The target is a VRR-NUC domain-containing protein from Bacteroidales. Its binding site lies mostly in the N-terminal loops and helices, where a hydrophobic patch sits among many lysines and arginines.

Target sequence: MRYKKPELIKQLERALLEQKRLKYPNIPDECLAPITHTDKTANGLTKAIIAFIKLRGGQAERITSSGRVIQHRGRATYIPGTSTNGTADISATIKGRSVKIEVKIGADRQSPAQIAYQKAIEKAGGLYVIAKDFTTFCAWYRKMYN

The binder is a 71-residue miniprotein with an acidic N-terminal loop and two helices.

Starting sequence: MDDEDDDEDYVEELYRQLRRLGKQLRYLRRQARRAERDGDPKLFREFKEFIEDNIEKLEDIEELLEELEED

Co-folded model of the target and the binder:
Amino acid sequence: MRYKKPELIKQLERALLEQKRLKYPNIPDECLAPITHTDKTANGLTKAIIAFIKLRGGQAERITSSGRVIQHRGRATYIPGTSTNGTADISATIKGRSVKIEVKIGADRQSPAQIAYQKAIEKAGGLYVIAKDFTTFCAWYRKMYN
Amino acid sequence: MDDEDDDEDYVEELYRQLRRLGKQLRYLRRQARRAERDGDPKLFREFKEFIEDNIEKLEDIEELLEELEED
Repeated sequence: MRYKKPELIKQLERALLEQKRLKYPNIPDECLAPITHTDKTANGLTKAIIAFIKLRGGQAERITSSGRVIQHRGRATYIPGTSTNGTADISATIKGRSVKIEVKIGADRQSPAQIAYQKAIEKAGGLYVIAKDFTTFCAWYRKMYN
Repeated sequence: MDDEDDDEDYVEELYRQLRRLGKQLRYLRRQARRAERDGDPKLFREFKEFIEDNIEKLEDIEELLEELEED
């Protein structure tokens, strides 16, 4: 199926360009052209959502899934990355609320670890949302935050 | 299946942006050095910050290209 960039992503791109003009008044306009955004891929949607949240005054960052090594009683112990712990793709703070955003493109579904993570976030009073495209995410955002 | 025409159009746009950003970085670095020589720390900081933003975007584009070309 042919991908068609949503109008809301085009609006995001225009708004980000205007924000750059205000931030960098002495940079030539030809250098300010924005990097295009897309929701065709999970990585692209993740970046578009983060850019949108930041544009609206929120905080957002990608959750890394890298494994790590810790020291315990002088022995190195490997702890697997977050992909095995079911963490979301984005951690955000929007208008004083903790928001976790899981990006799912196409027929992707939550794993059991992701469902457990969602329950833990919601039990703690946070918000958890699954974003399948940028338009649907923006509709959720508007409903939750007006 | 993914539509290969759509993937190639998007990939071509990303490569165009990589080339554009590379050329612009040379210009921007010259302007930053000029601002530093001229004793204009506000202008120097503005160009430096924009250069850092462009480098971050280059890395984002490279990551997207790796993802799309591994499909």

Nothing here is measured: all structures and outcomes are predictions. Each mutant is built from, and compared with, the best design so far, called the incumbent. Substitutions are always in the binder, and the residues they touch are the target's.

## Position 50

In helix 2, binder Phe50 rests against target Tyr24, Ile27, Cys31 and Leu32. Does phenylalanine 50 to leucine bring stronger predicted binding than the starting design's?

No, predicted binding weakens, and the starting design stays. Leucine loses Cys31 and the pose shifts, suggesting that it fills this hydrophobic patch less well.

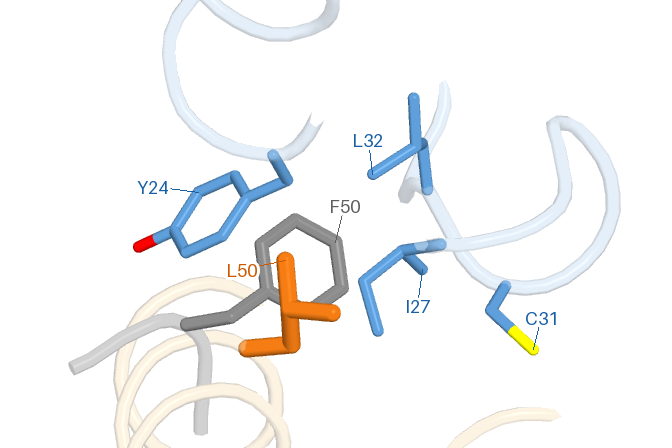
Phenylalanine 50 (gray) to leucine (orange), with target Tyr24, Ile27, Cys31 and Leu32 in blue. In every panel, a dashed line is a polar contact in that particular model; the text follows the consensus of the predictions, so the two can differ.

## Positions 10 and 71

Binder Tyr10, in helix 1, touches target Thr38, while the binder's terminal Asp71 has no steady partner. Would tyrosine 10 to methionine with aspartate 71 to methionine impair recognition?

No, recognition is predicted to improve, and this mutant becomes the incumbent. Binder Met10 touches target Thr36 and Thr38, and Met71 reaches target Lys40 and Thr41. Flexible nonpolar chains may suit the threonine methyls and lysine stem, though neither substitution can be credited alone.

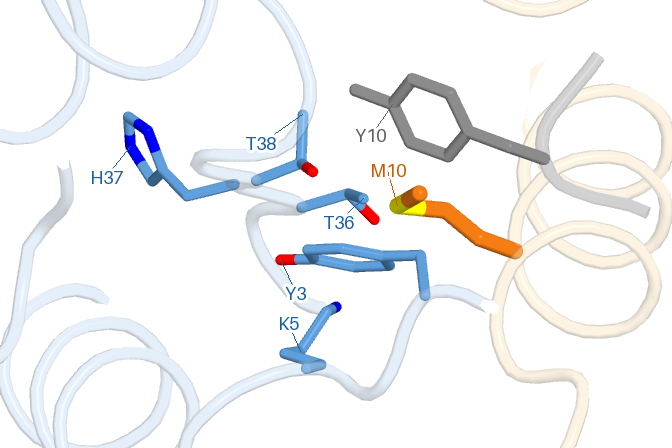
Tyrosine 10 to methionine, near target Tyr3, Thr36 and Thr38.

## Position 28

Binder Leu28, in helix 1, grazes target Ile27 and Cys31. What would leucine 28 to phenylalanine do to target engagement?

Essentially no change is predicted, so leucine stays. The ring packs against both residues, but neighbouring binder Tyr27 loses target Pro28 and Cys31, perhaps cancelling the gain.

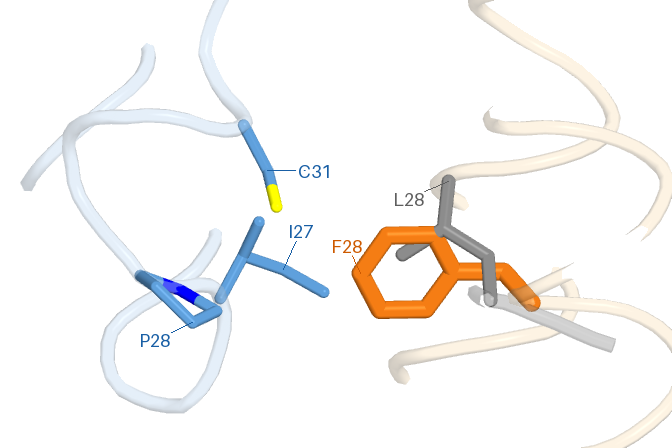
Leucine 28 to phenylalanine, beside target Ile27, Pro28 and Cys31.

## Position 5

In the N-terminal loop, binder Asp5 only brushes target Arg2. Does aspartate 5 to methionine strengthen predicted binding?

Yes, stronger binding is predicted, and the substitution is kept. Binder Met5 forms a backbone-to-backbone hydrogen bond with target Tyr3, and binder Asp3 gains a salt bridge to target Lys10. The benefit may come from how the loop settles more than from methionine's own packing.

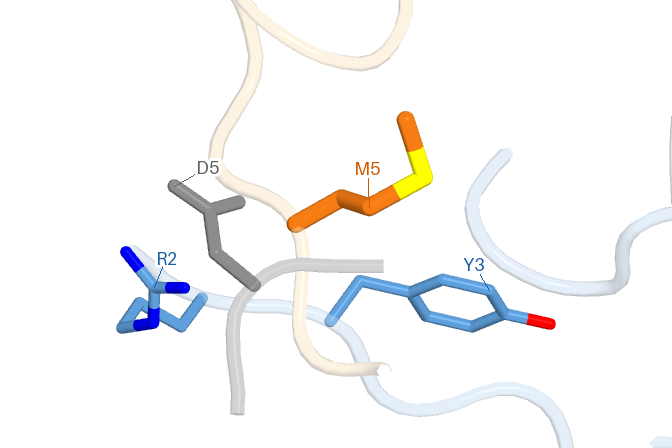
Aspartate 5 to methionine, with target Arg2 and Tyr3.

## Positions 50 and 64

Binder Phe50 covers the hydrophobic patch, and Leu64, farther along helix 2, touches target Thr38 and Thr41. Is it true that phenylalanine 50 to valine with leucine 64 to histidine would impair recognition?

No, predicted recognition holds about steady, and the incumbent remains. Valine loses Cys31 and histidine only skims Thr38. New contacts, including a salt bridge from binder Asp53 to target Lys20, may compensate, so shrinking position 50 is not always costly.

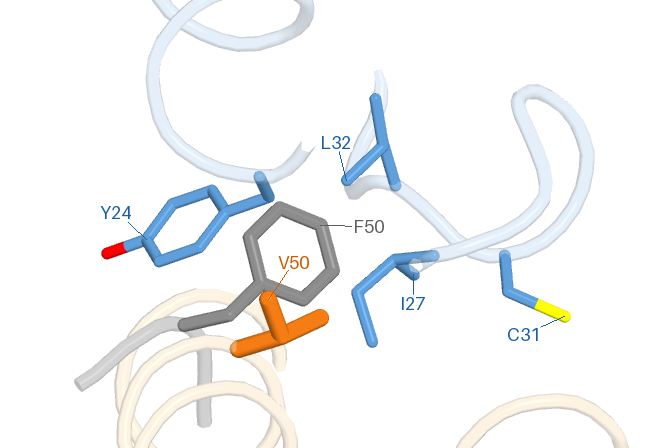
Phenylalanine 50 to valine, among target Tyr24, Ile27, Cys31 and Leu32.

## Positions 2, 43 and 67

Binder Asp2 forms a salt bridge with target Arg2. In helix 2, Leu43 touches target Asn26, and Glu67 hydrogen-bonds to target Thr41 and the backbone of Ala42 and Asn43. What follows from aspartate 2 to leucine, leucine 43 to glutamine and glutamate 67 to isoleucine?

Far weaker engagement is predicted, and the mutant is dropped. The pose shifts, and the three positions retain only a faint touch on Thr41. Isoleucine's side chain cannot hydrogen-bond, a plausible cause, although all three losses may contribute.

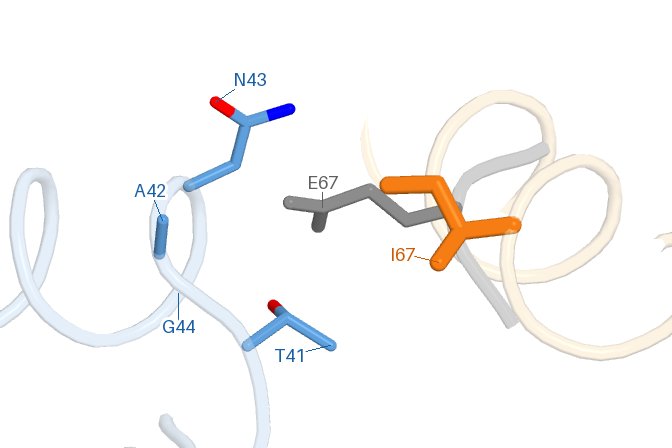
Glutamate 67 to isoleucine, facing target Thr41, Ala42, Asn43 and Gly44.

## Position 68

Near the end of helix 2, binder Leu68 lies against target Lys40 and Thr41. Does leucine 68 to asparagine improve predicted binding?

No, predicted binding weakens greatly, so leucine stays. Asparagine scarcely reaches Lys40, and binder Glu67 loses both bonds to the target backbone. Leucine's nonpolar packing probably holds its neighbour in place.

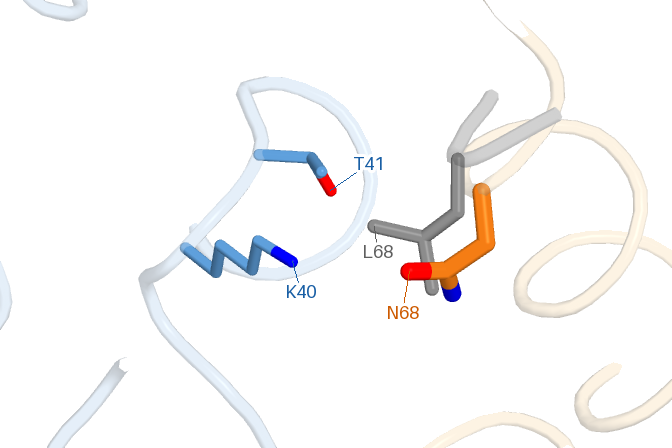
Leucine 68 to asparagine, beside target Lys40 and Thr41.

## Positions 3 and 66

Binder Asp3 touches target Lys4 and pairs with Lys10, while binder Glu66, in helix 2, has no lasting contact. Would aspartate 3 to glutamate with glutamate 66 to glutamine impair recognition?

No, modelled recognition stays about level, and neither is adopted. Binder Glu3 keeps the salt bridge and Gln66 remains unengaged, so preserving the charge at position 3 seems sufficient.

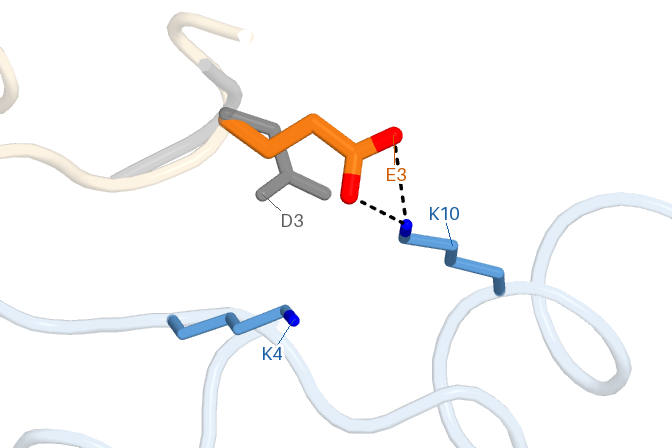
Aspartate 3 to glutamate, with target Lys4 and Lys10.

## Positions 4 and 64

Binder Glu4 touches target Lys4 and forms a salt bridge with Arg2, while binder Leu64 meets target Thr38 and Thr41. How would glutamate 4 to lysine with leucine 64 to methionine affect engagement?

Weaker engagement is expected, and the incumbent stands. Lysine keeps a backbone hydrogen bond to Arg2 but forfeits the salt bridge, and methionine makes only glancing contacts. Either positive charge beside a basic segment or looser packing could be responsible.

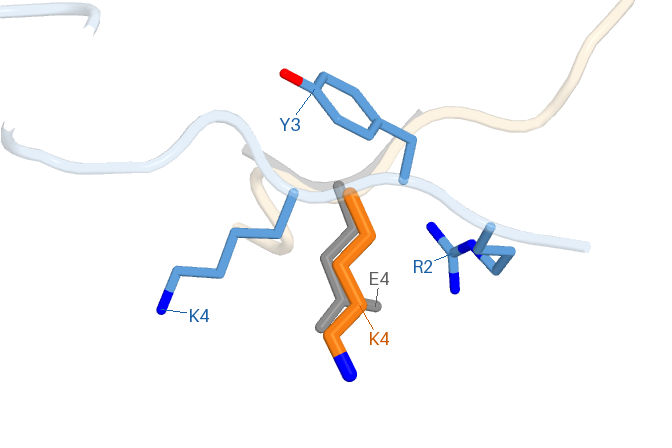
Glutamate 4 to lysine, alongside target Arg2, Tyr3 and Lys4.

## Positions 5 and 6

Binder Met5 bonds through its backbone to target Tyr3, and binder Asp6 grazes target Met1 and Arg2. Does methionine 5 to tryptophan with aspartate 6 to histidine yield stronger predicted binding?

No, computed binding weakens, and both are discarded. Tryptophan adds packing against Tyr3 and Lys5, and histidine hydrogen-bonds to Arg2. However, binder Glu4 and Glu67 each lose a hydrogen bond and the loop loses a negative charge, which may outweigh those gains.

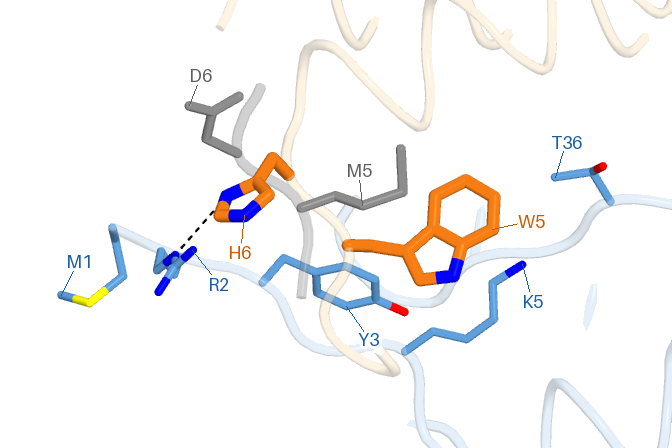
Methionine 5 to tryptophan and aspartate 6 to histidine, near target Arg2, Tyr3 and Lys5.

## Position 53

Midway along helix 2, binder Asp53 hydrogen-bonds to target Tyr24. Is it true that aspartate 53 to proline would impair recognition?

Yes, predicted recognition suffers, so aspartate stays. Proline loses the bond and, lacking a backbone amide hydrogen, probably also strains the helix.

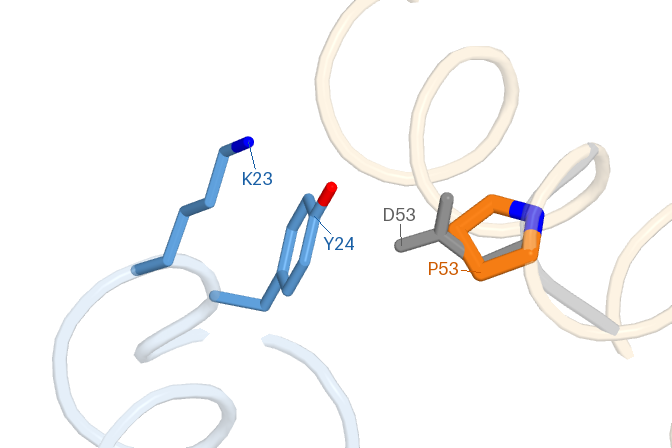
Aspartate 53 to proline, beside target Lys23 and Tyr24.

## Positions 3, 64 and 71

Binder Asp3 pairs with target Lys10, Leu64 touches target Thr38 and Thr41, and Met71 rests on target Lys40. What would aspartate 3 to asparagine, leucine 64 to methionine and methionine 71 to isoleucine do together?

The prediction is weaker engagement, and none is kept. Neutral asparagine loses the salt bridge, methionine only brushes Thr38, and isoleucine finds no steady partner. Lost attraction and lost packing may share the blame.

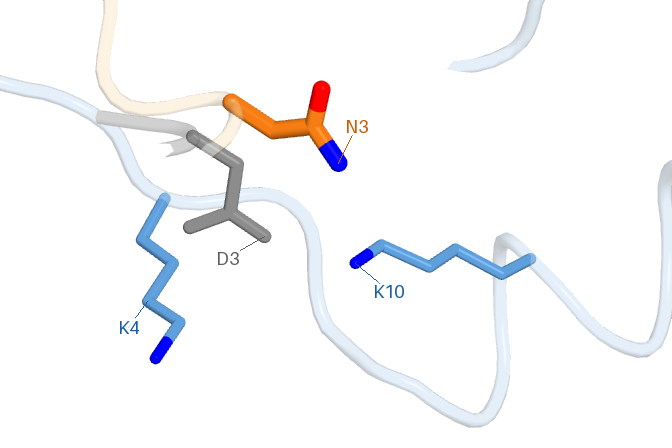
Aspartate 3 to asparagine, with target Lys4 and Lys10.

## Positions 9, 17 and 60

In helix 1, binder Asp9 grazes target Arg2 and Gln17 hydrogen-bonds to target Thr36. In helix 2, Asp60 forms a salt bridge with target Lys47. Do aspartate 9 to glutamate, glutamine 17 to glutamate and aspartate 60 to phenylalanine strengthen predicted binding?

Yes, modelled binding strengthens, and all three enter the incumbent. Binder Glu9 forms a salt bridge with target Arg2, Glu17 meets target Pro34, and Phe60 lies over target Gly44 and Lys47. Glutamate's longer reach may help, as may a ring occupying the space above glycine, but their shares cannot be separated.

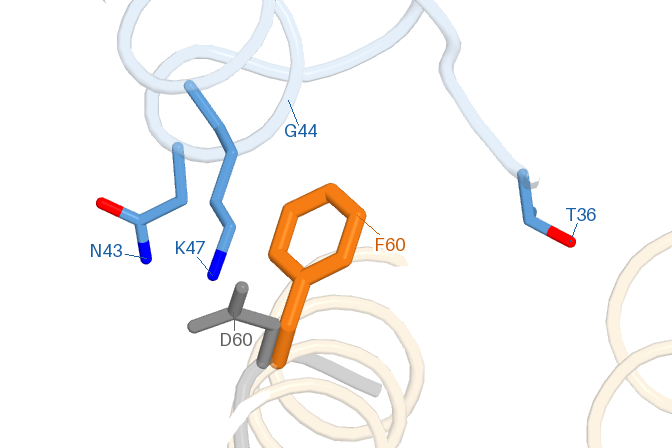
Aspartate 60 to phenylalanine, near target Thr36, Asn43, Gly44 and Lys47.

## Position 57

Binder Lys57, in helix 2, now hydrogen-bonds to the backbone of target Pro34. Would lysine 57 to glutamine impair recognition?

No, predicted recognition is about the same, and lysine stays. Glutamine packs against Ile35 instead, apparently an even trade.

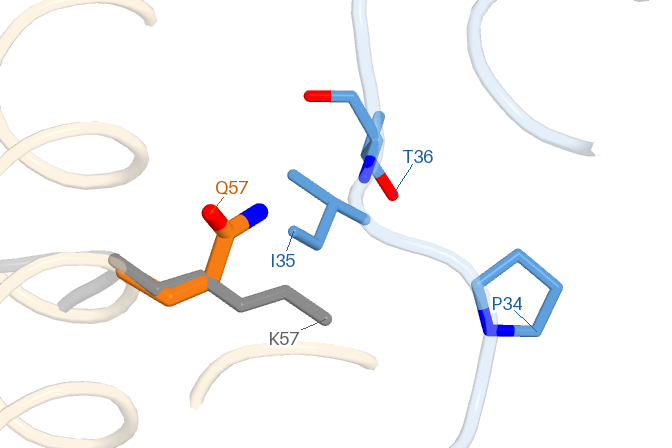
Lysine 57 to glutamine, beside target Pro34, Ile35 and Thr36.

## Position 60

Binder Phe60 covers target Gly44 and Lys47. What consequence would phenylalanine 60 to lysine have for engagement?

Much weaker engagement is predicted, so phenylalanine remains. The binder adopts a different pose, with its new lysine near target Lys54. Removing the ring and bringing positive charge to a basic helix probably both hurt.

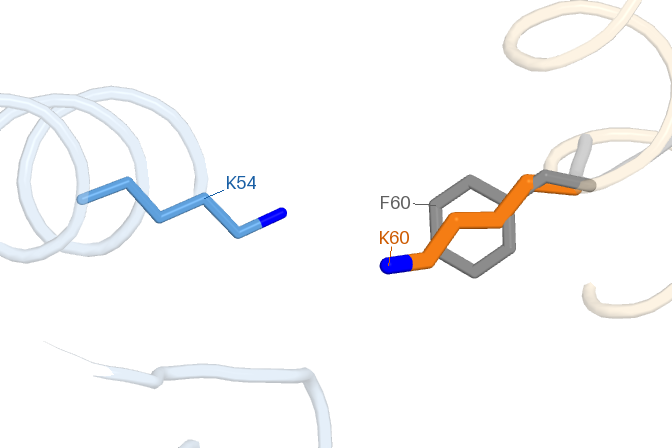
Phenylalanine 60 to lysine near target Lys54, with the old binder laid onto the new pose.

## Position 67

Binder Glu67 hydrogen-bonds to target Thr41 and Asn43 and to the backbone of Ala42 and Asn43. Does glutamate 67 to arginine bring stronger predicted binding?

No, predicted binding falls sharply, and glutamate stays. The mutant cannot be placed reliably, so its contacts are unknown. Glutamate likely caps the exposed backbone amides at the start of a target helix, which a positively charged hydrogen-bond donor cannot do.

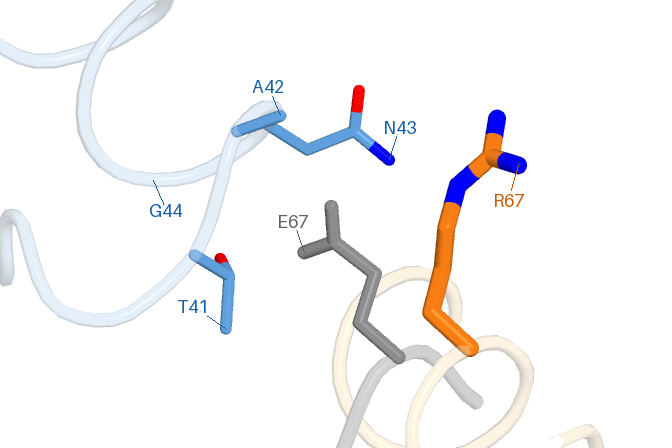
Glutamate 67 to arginine near target Thr41, Ala42 and Asn43, with the mutant laid onto the earlier design's pose.

## Positions 1, 49 and 57

Binder Met1 has no steady partner, Glu49 in helix 2 skims target Lys23 and Tyr24, and binder Lys57 bonds to target Pro34. Would methionine 1 to tryptophan, glutamate 49 to aspartate and lysine 57 to glutamine impair recognition?

No, computed recognition hardly changes, and the incumbent stands. Tryptophan packs against Lys5 and Thr36, the aspartate's backbone bonds to Tyr24, and glutamine grazes Ile35 and Thr36. Binder Asp3 loses its contacts as binder Asp2 takes over target Lys10, so gains and losses may balance.

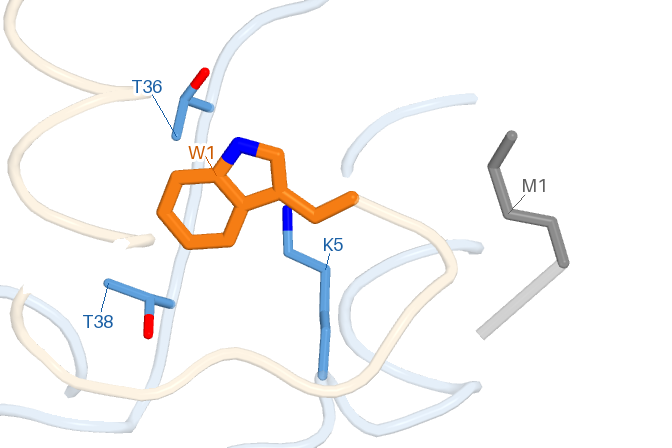
Methionine 1 to tryptophan near target Lys5, Thr36 and Thr38, with the old binder laid onto the new pose.

## What the target wants

The best design carries Met5, Glu9, Met10, Glu17, Phe60 and Met71. It is predicted to bind far better than the start, with a confidently modelled interface.

Final sequence: MDDEMDDEEMVEELYRELRRLGKQLRYLRRQARRAERDGDPKLFREFKEFIEDNIEKLEFIEELLEELEEM

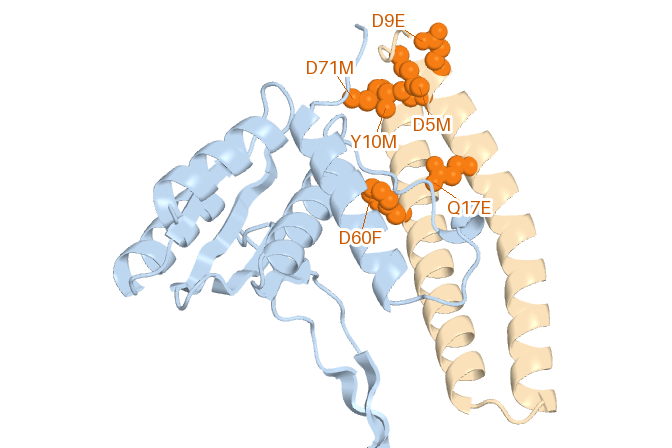
The final complex, with the target pale blue, the binder pale orange and side chains that differ from the start as orange spheres.

The predictions most clearly favor three residues on the binder's second helix: Glu67 to accept hydrogen bonds around target Thr41 to Asn43, Leu68 to pack beside it, and Phe60 over target Gly44 and Lys47. They also favor binder Asp53 bonded to target Tyr24 and, less strictly, binder Phe50 on the hydrophobic patch.

Toward the binder's N-terminus, they favor acids at positions 3, 4 and 9 facing target Lys10 and Arg2, and methionine at 5 with its backbone bonded to target Tyr3. Support for those acids, and for nonpolar Met10, Leu64 and Met71 in the binder, comes only from combined substitutions.

They disfavor positive charge at binder positions 60 and 67, a short polar side chain at 68, and proline at 53. Added aromatic bulk at 1, 5 or 28 makes new contacts without improving predicted binding in the mutants tried.